# Fitting a helical minibinder to an Actinotalea stress protein

A protein surface that mixes small nonpolar side chains with charged ones poses a chemical problem. A binder must cover the exposed carbon closely, yet leave each nearby charge either in water or beside a suitable partner. The target here, a stress protein from Actinotalea (possibly one domain of it), presented such a surface, largely on helices, to a 70-residue minibinder.

Target sequence: MSAQIIHVVLVRWAATAAPDVVARFDAAARVVRETIPGVLEVAHGPSVSVENLEQGYDYALHVRFADAAARDAYLPHPSHVPLAELIVANAETFVVFDLAVGDAS

Starting binder: SERIAEEYKKRMEEFAEQLPEDKRKKYEKIAEYFVQQIIRAVERNPGISEEEIRSWWEGLLDWLKEKFSQ

Co-folded model of the target and the binder:
Amino acid sequence: MSAQIIHVVLVRWAATAAPDVVARFDAAARVVRETIPGVLEVAHGPSVSVENLEQGYDYALHVRFADAAARDAYLPHPSHVPLAELIVANAETFVVFDLAVGDAS
Amino acid sequence: SERIAEEYKKRMEEFAEQLPEDKRKKYEKIAEYFVQQIIRAVERNPGISEEEIRSWWEGLLDWLKEKFSQ
């Protein structure tokens, strides 16, 4: 409960994805960062990996939360809905992976 | 709580009935995802106020209506 949470979403955009999906994603991510309590960091963008190991995932969202309670409140938050819908509507597939940080020993 | 969730699910179903079949199927898929997010959030926050729970449901319903009315 006291550990911070990093919430990672890897996205493979569908061939039919809206041409402006990334611009809309950026705008929605800014709203999340500005309005949802306990969101410490939001980063997103296309892969810049040089290893050719993305397995088709070409975009990522990273959200750092103050704790698990903040992550839990984020998921239903009205400001999160437009961001999540962009993924649901435009992704061919996506994966979600959460990790606790600051204590790996 | 459960009563609030049932109230809003009914309102969401009533709106879905106004949609053409193809829009309704897409609406129901998107709505189901977010309904589960709210239900799970309530379960994880036992001290949360009724007002905040309703604000989550109202925000979702308002957003869905706007999205599917365009």
């Amino acid at each position: 409960m006291s550990a911070q949470i990093i919430h990672v979403v890897l996205v493979r955009w569908a061939a039919t994805a809206a041409p402006d999906v990334v611009a809309r994603f950026d705008a929605a991510a800014r709203v999340v960062r500005e309005t949802i309590p306990g969101v410490l960091e939001v980063a997103h963008g296309p892969s810049v990996s040089v290893e050719n190991l993305e397995q088709g995932y070409d975009y990522a969202l990273h959200v750092r939360f103050a704790d698990a309670a903040a992550r839990d409140a984020y998921l239903p938050h009205p400001s999160h809905v437009p961001l999540a819908e962009l993924i649901v509507a435009n992704a061919e597939t996506f994966v979600v992976f959460d990790l606790a940080v600051g204590d790996a020993s | 709580s459960e009563r609030i969730a049932e109230e809003y699910k009914k309102r969401m179903e009533e709106f879905a009935e106004q949609l053409p079949e193809d829009k309704r199927k897409k609406y129901e898929k998107i709505a189901e995802y977010f309904v589960q997010q709210i239900i799970r959030a309530v379960e994880r926050n036992p001290g949360i106020s009724e007002e905040e729970i309703r604000s989550w449901w109202e925000g979702l319903l308002d957003w869905l209506k706007e999205k599917f009315s365009q």

Every structure and every judgement of binding below was computed, not measured. Each design was compared with its parent, the best design up to that point.

## Binder helices 2 and 3

The first design made two replacements in the binder, R to K at position 44 in helix 2 and L to I at position 60 in helix 3. The starting binder could not be placed reliably on the target, so neither old residue had assignable contacts. Predicted affinity declined, and the parent stayed. The new placement was also uncertain, leaving no contacts to explain the decline.

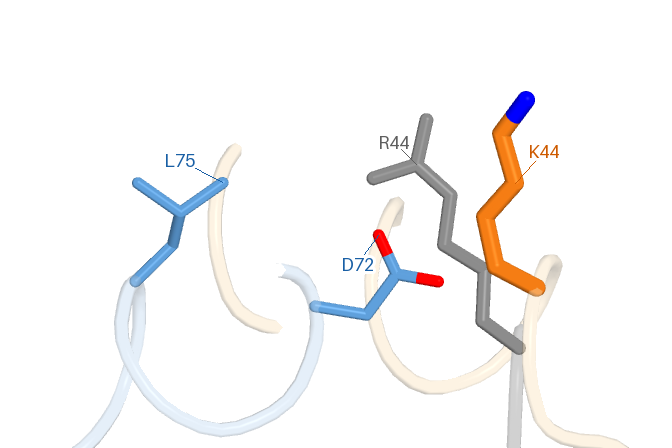
R to K at binder position 44 near target D72 and L75, with the old side chain gray, the new one orange and target residues blue. Here and below, any dashes link polar atoms that lie close in one sampled model; the text goes by what most predictions agree on, which may be fewer bonds.

Next came W to F at position 63 in helix 3, again with no trustworthy contacts for the old residue. Binding was predicted to strengthen greatly, and this design became the parent. The model now settled on a placement, with F63 against target V81, P82 and E85. The smaller phenyl ring probably fitted this patch where the bulkier indole could not.

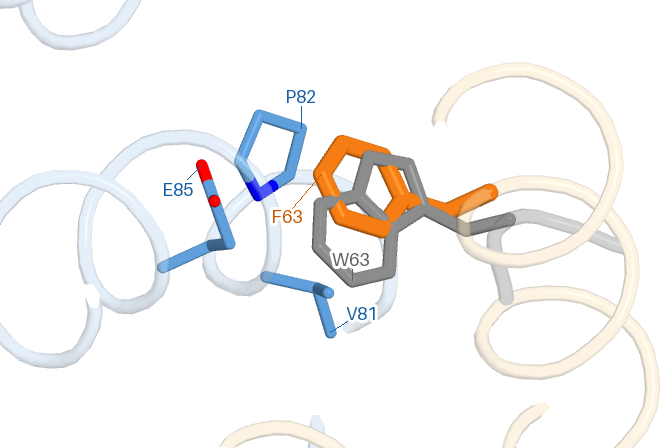
W to F at binder position 63, with target V81, P82 and E85.

F to M at position 34 replaced a helix 2 ring that had rested on target V81, A84 and E85. It shifted modelled binding favorably and was carried forward. M34 lay against target P76 and V81, while binder I30 gained contact with target A84 and V88, and binder Y33 with A84. Flexible methionine may have let the whole helix settle closer.

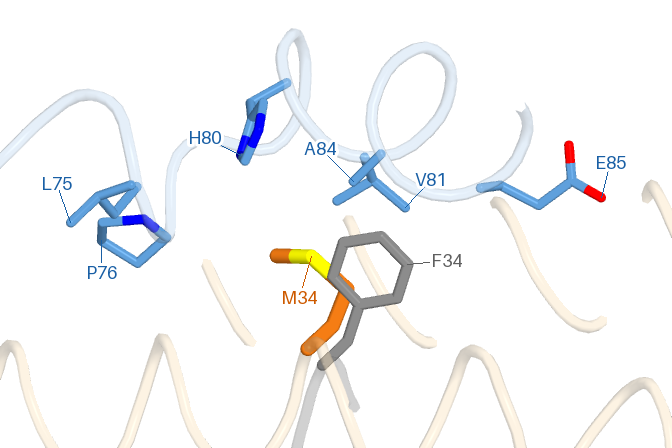
F to M at binder position 34, with target L75, P76, H80, V81, A84 and E85.

## In and around the helical face

The next design combined Q to K at position 18 in helix 1 with I to V at position 53 in helix 3. Neither old residue touched the target consistently. Predicted affinity was essentially unaltered, and the parent remained. The new residues were also out of contact, which probably explained the indifference.

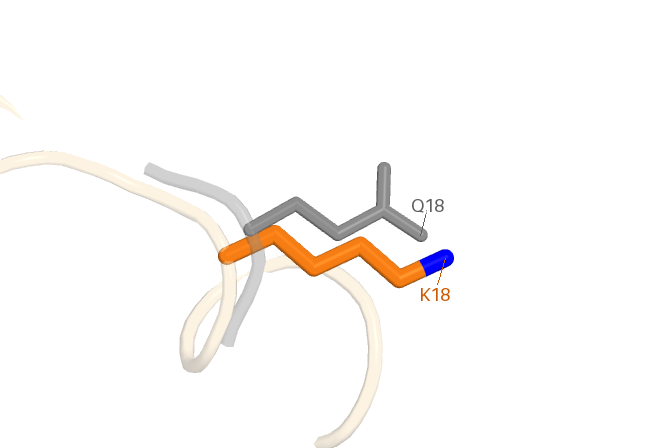
Q to K at binder position 18, with no target residue near enough to draw.

Two helix 2 replacements followed, Y to A at position 27 and I to L at position 30. Y27 had no persistent contact, whereas I30 lay against target A84, E85 and V88. Computed affinity improved, and both entered the parent. A27 stayed out of contact and L30 kept only E85, so the contacts did not explain the gain. Leucine and alanine both suit helices well, but neither replacement was tested alone.

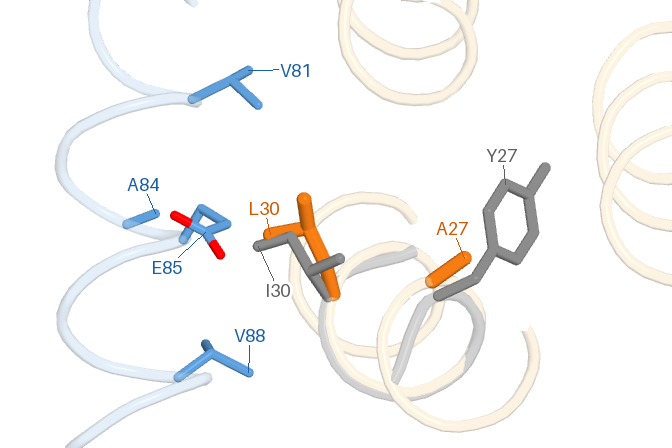
I to L at binder position 30 and Y to A at position 27, with target V81, A84, E85 and V88.

A to K at position 31 lengthened a helix 2 side chain that made no regular target contact. Binding was expected to stay about the same, and A31 was retained. The lysine found no partner, and although binder L30 now reached target V81, that brought no evident benefit.

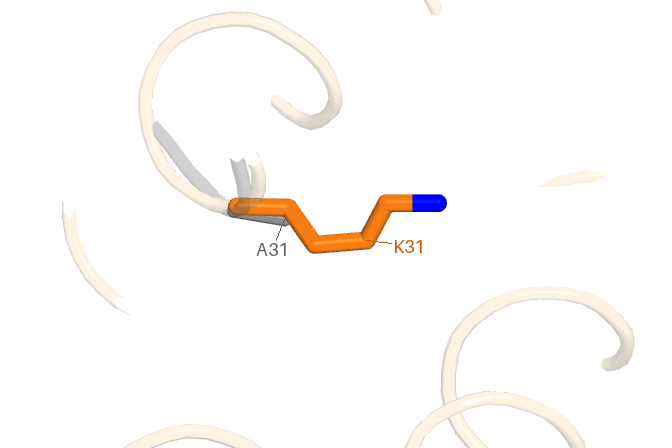
A to K at binder position 31, with no target residue within drawing range.

## The end of helix 3

I to V at position 48 was paired with K to R at position 67. Binder I48, in a loop, had no lasting target contact, while K67 sat near the similarly charged target R24. The pair left modelled binding roughly where it was and was not adopted. V48 remained out of contact. R67 formed a salt bridge with target E85 but stayed near R24, so any repulsion presumably persisted.

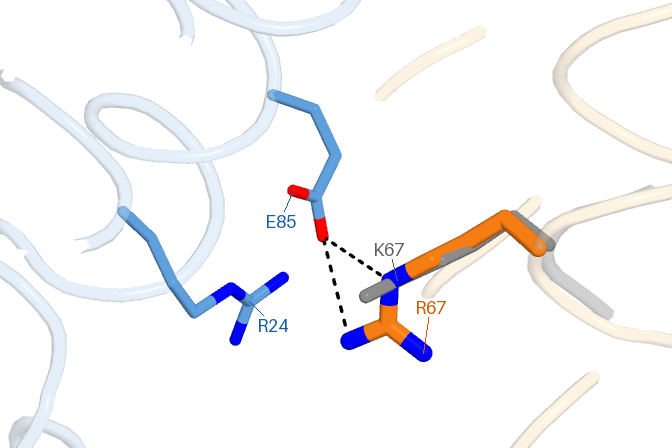
K to R at binder position 67, with target R24 and E85.

F to Y at position 68 added a hydroxyl to a ring without consistent target contact. Predicted affinity stayed in the same class, and the parent stood. Y68 only grazed target E85, probably too lightly to matter.

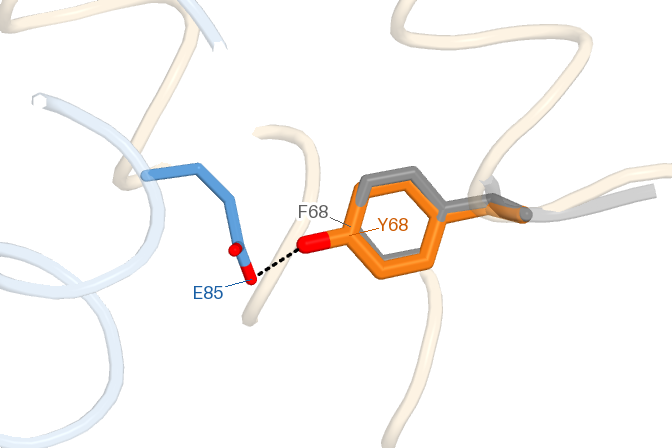
F to Y at binder position 68, with target E85.

K to R at position 67 was then made alone, again replacing the lysine near target R24. Computed affinity hardly departed from the parent's, so K67 stayed. The bridge to target E85 reappeared, as did the proximity to R24. Surface salt bridges often yield little, because both partners are already well hydrated.

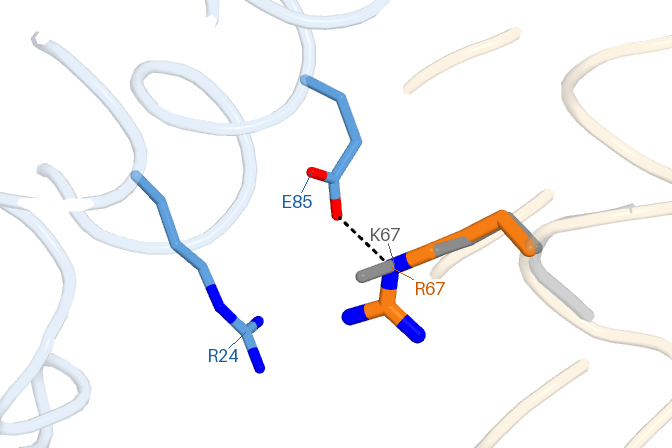
The single replacement of K to R at binder position 67, with target R24 and E85.

## Around target L75, P76 and P78

In helix 2, Q to G at position 36 accompanied Q to L at position 37. Q36 made no regular contact, and Q37 brushed target L75 and P76. Binding was expected to be largely unchanged, and neither was kept. G36 stayed out of contact, L37 rested on target L75, and binder Y33 reached target F94. However, binder M34 lost target P76, and binder R44 lost its hydrogen bond to the backbone of target D72. Gains and losses may have cancelled.

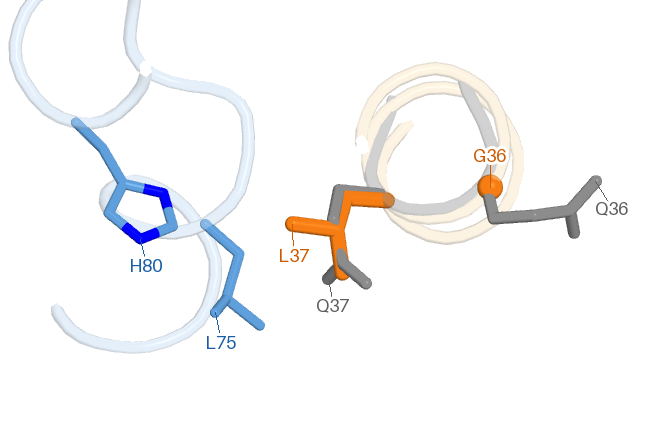
Q to L at binder position 37 and Q to G at position 36, with target L75 and H80.

The following design made A to V at position 41 and G to P at position 59. A41 lay on target P76, and G59 skimmed target P78. The pair shifted predicted binding unfavorably and was discarded. Packing actually grew, with V41 on target D72, L75 and P76, P59 on P78, binder Q37 on L75 and binder Y33 on F94. But binder R44 lost its hydrogen bond and packing with target D72 and approached the positive target R71. Valine may have crowded the interface, or proline, lacking a backbone NH, may have strained helix 3.

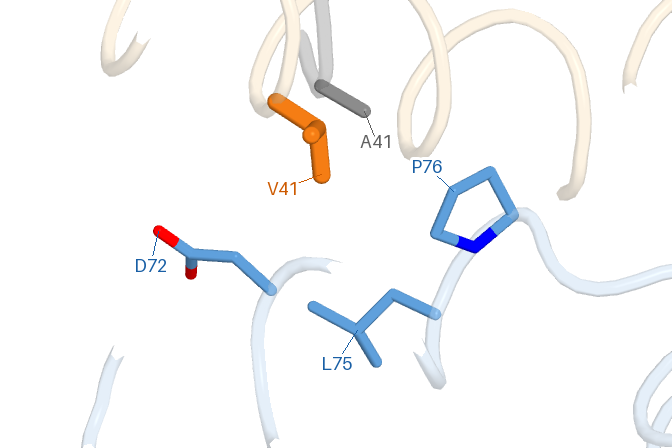
A to V at binder position 41, with target D72, L75 and P76.

## The face over target V81 and its margins

Y to L at position 33 came with L to Y at position 60. Y33 covered target A84 and V88, while L60 lightly touched target V81. Modelled affinity was severely compromised, and the parent was retained. No dependable placement remained. Losing the broad ring at 33 or forcing one in at 60 could each have spoiled the fit.

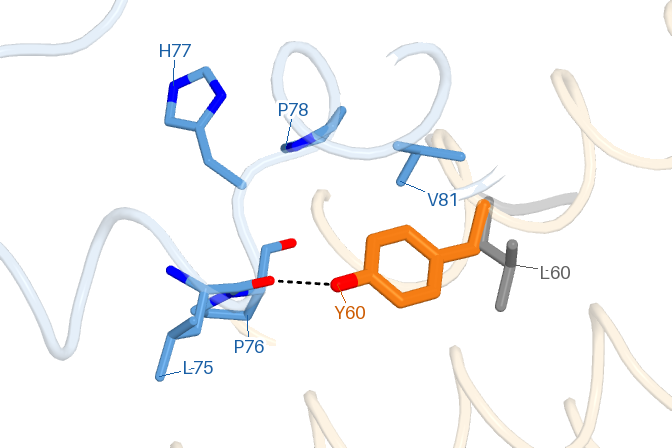
L to Y at binder position 60, with target L75, P76, H77, P78 and V81.

S to E at position 55 put a charge on a helix 3 residue that just reached target P78. Predicted affinity showed no real departure from the parent, which stayed. E55 made the same glancing contact, suggesting a position facing mostly water.

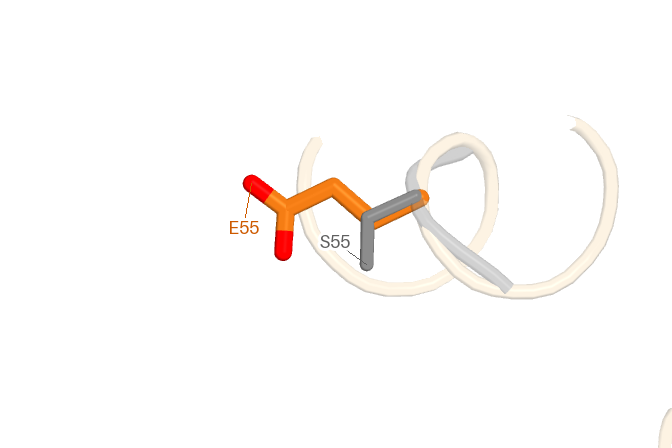
S to E at binder position 55, with no target residue close enough to show.

K to A at position 26 removed a helix 2 charge with no regular target partner. Binding was expected to remain much the same, and K26 was kept. A26 was also out of contact, so the position probably lay outside the interface.

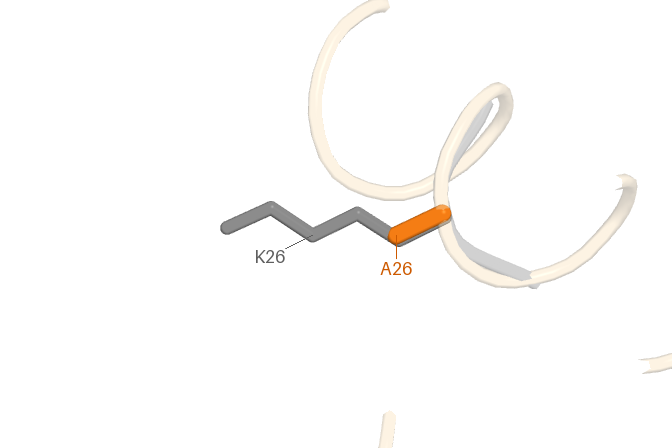
K to A at binder position 26, with no target residue nearby to draw.

## Binder positions 37 and 63

Q to M at position 37 was combined with F to W at position 63. Q37 grazed target L75 and P76, and F63 lay against target V81, P82 and E85. Together they shifted computed binding very unfavorably and were dropped. The binder again lacked a reliable placement. Tryptophan was the likelier cause, given the earlier single replacement at 63, although M37 was never tested alone.

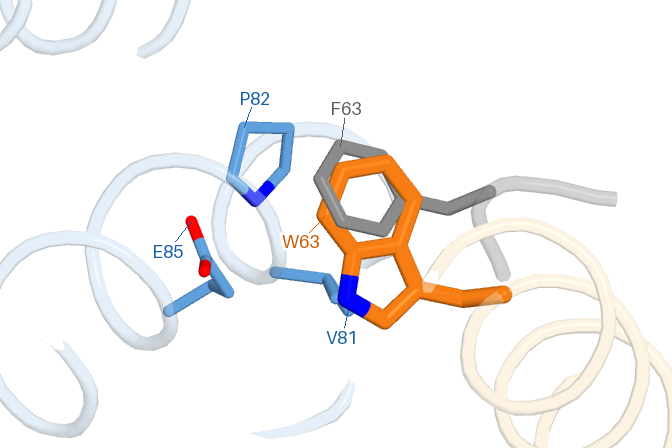
F to W at binder position 63, with target V81, P82 and E85.

Q to L at position 37 was also made alone, replacing the glutamine that brushed target L75 and P76. Predicted affinity was practically unaltered, and the parent stayed. L37 settled on target L75 and binder Y33 reached target F94, but binder M34 again lost target P76. Leucine seemingly traded one nonpolar contact for others without net benefit.

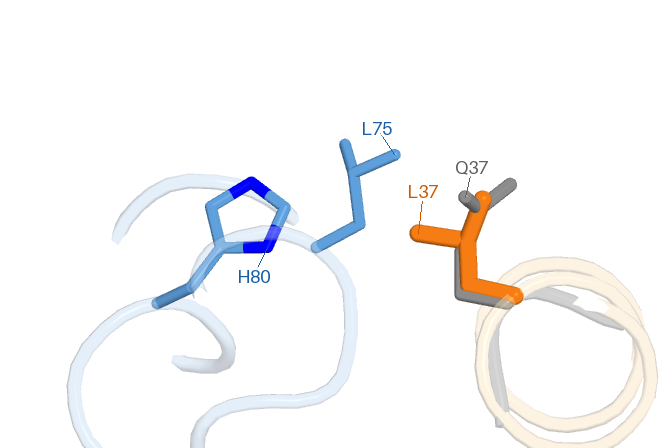
Q to L at binder position 37, with target L75 and H80.

## What the target asked of a binder

The best design carried four replacements: Y to A at position 27, I to L at 30, F to M at 34 and W to F at 63. It had a confidently modelled interface and was predicted to bind far better than the starting binder.

Final binder: SERIAEEYKKRMEEFAEQLPEDKRKKAEKLAEYMVQQIIRAVERNPGISEEEIRSWWEGLLDFLKEKFSQ

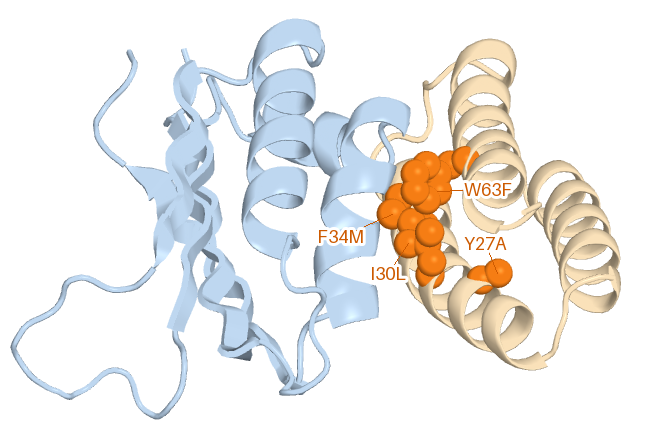
The final complex, with the target pale blue, the binder pale orange and side chains that differ from the start as orange spheres.

The predictions favored closely fitted nonpolar side chains at the center. The clearest preferences were phenylalanine over tryptophan at binder position 63, against target V81, P82 and E85, and methionine over phenylalanine at 34, across target P76 and V81. Leucine at 30, on target E85, was favored together with alanine at 27.

The remaining interface was supported by the model rather than by single replacements. Binder I38, A41 and W56 surrounded target P76, and the ring of binder Y33 covered target A84 and V88. Long basic side chains held the edges, with binder K29 hydrogen bonding to the backbone of target V88, and binder R44 making a salt bridge and a backbone hydrogen bond with target D72.

The predictions argued against tryptophan at 63 and, as pairs, against L33 with Y60, V41 with P59 and, in the unplaced starting binder, K44 with I60. Peripheral charge changes and an added salt bridge offered no evident gain. Overall, they favored the right size and shape over the target's P76 and V81 patch more than additional contacts.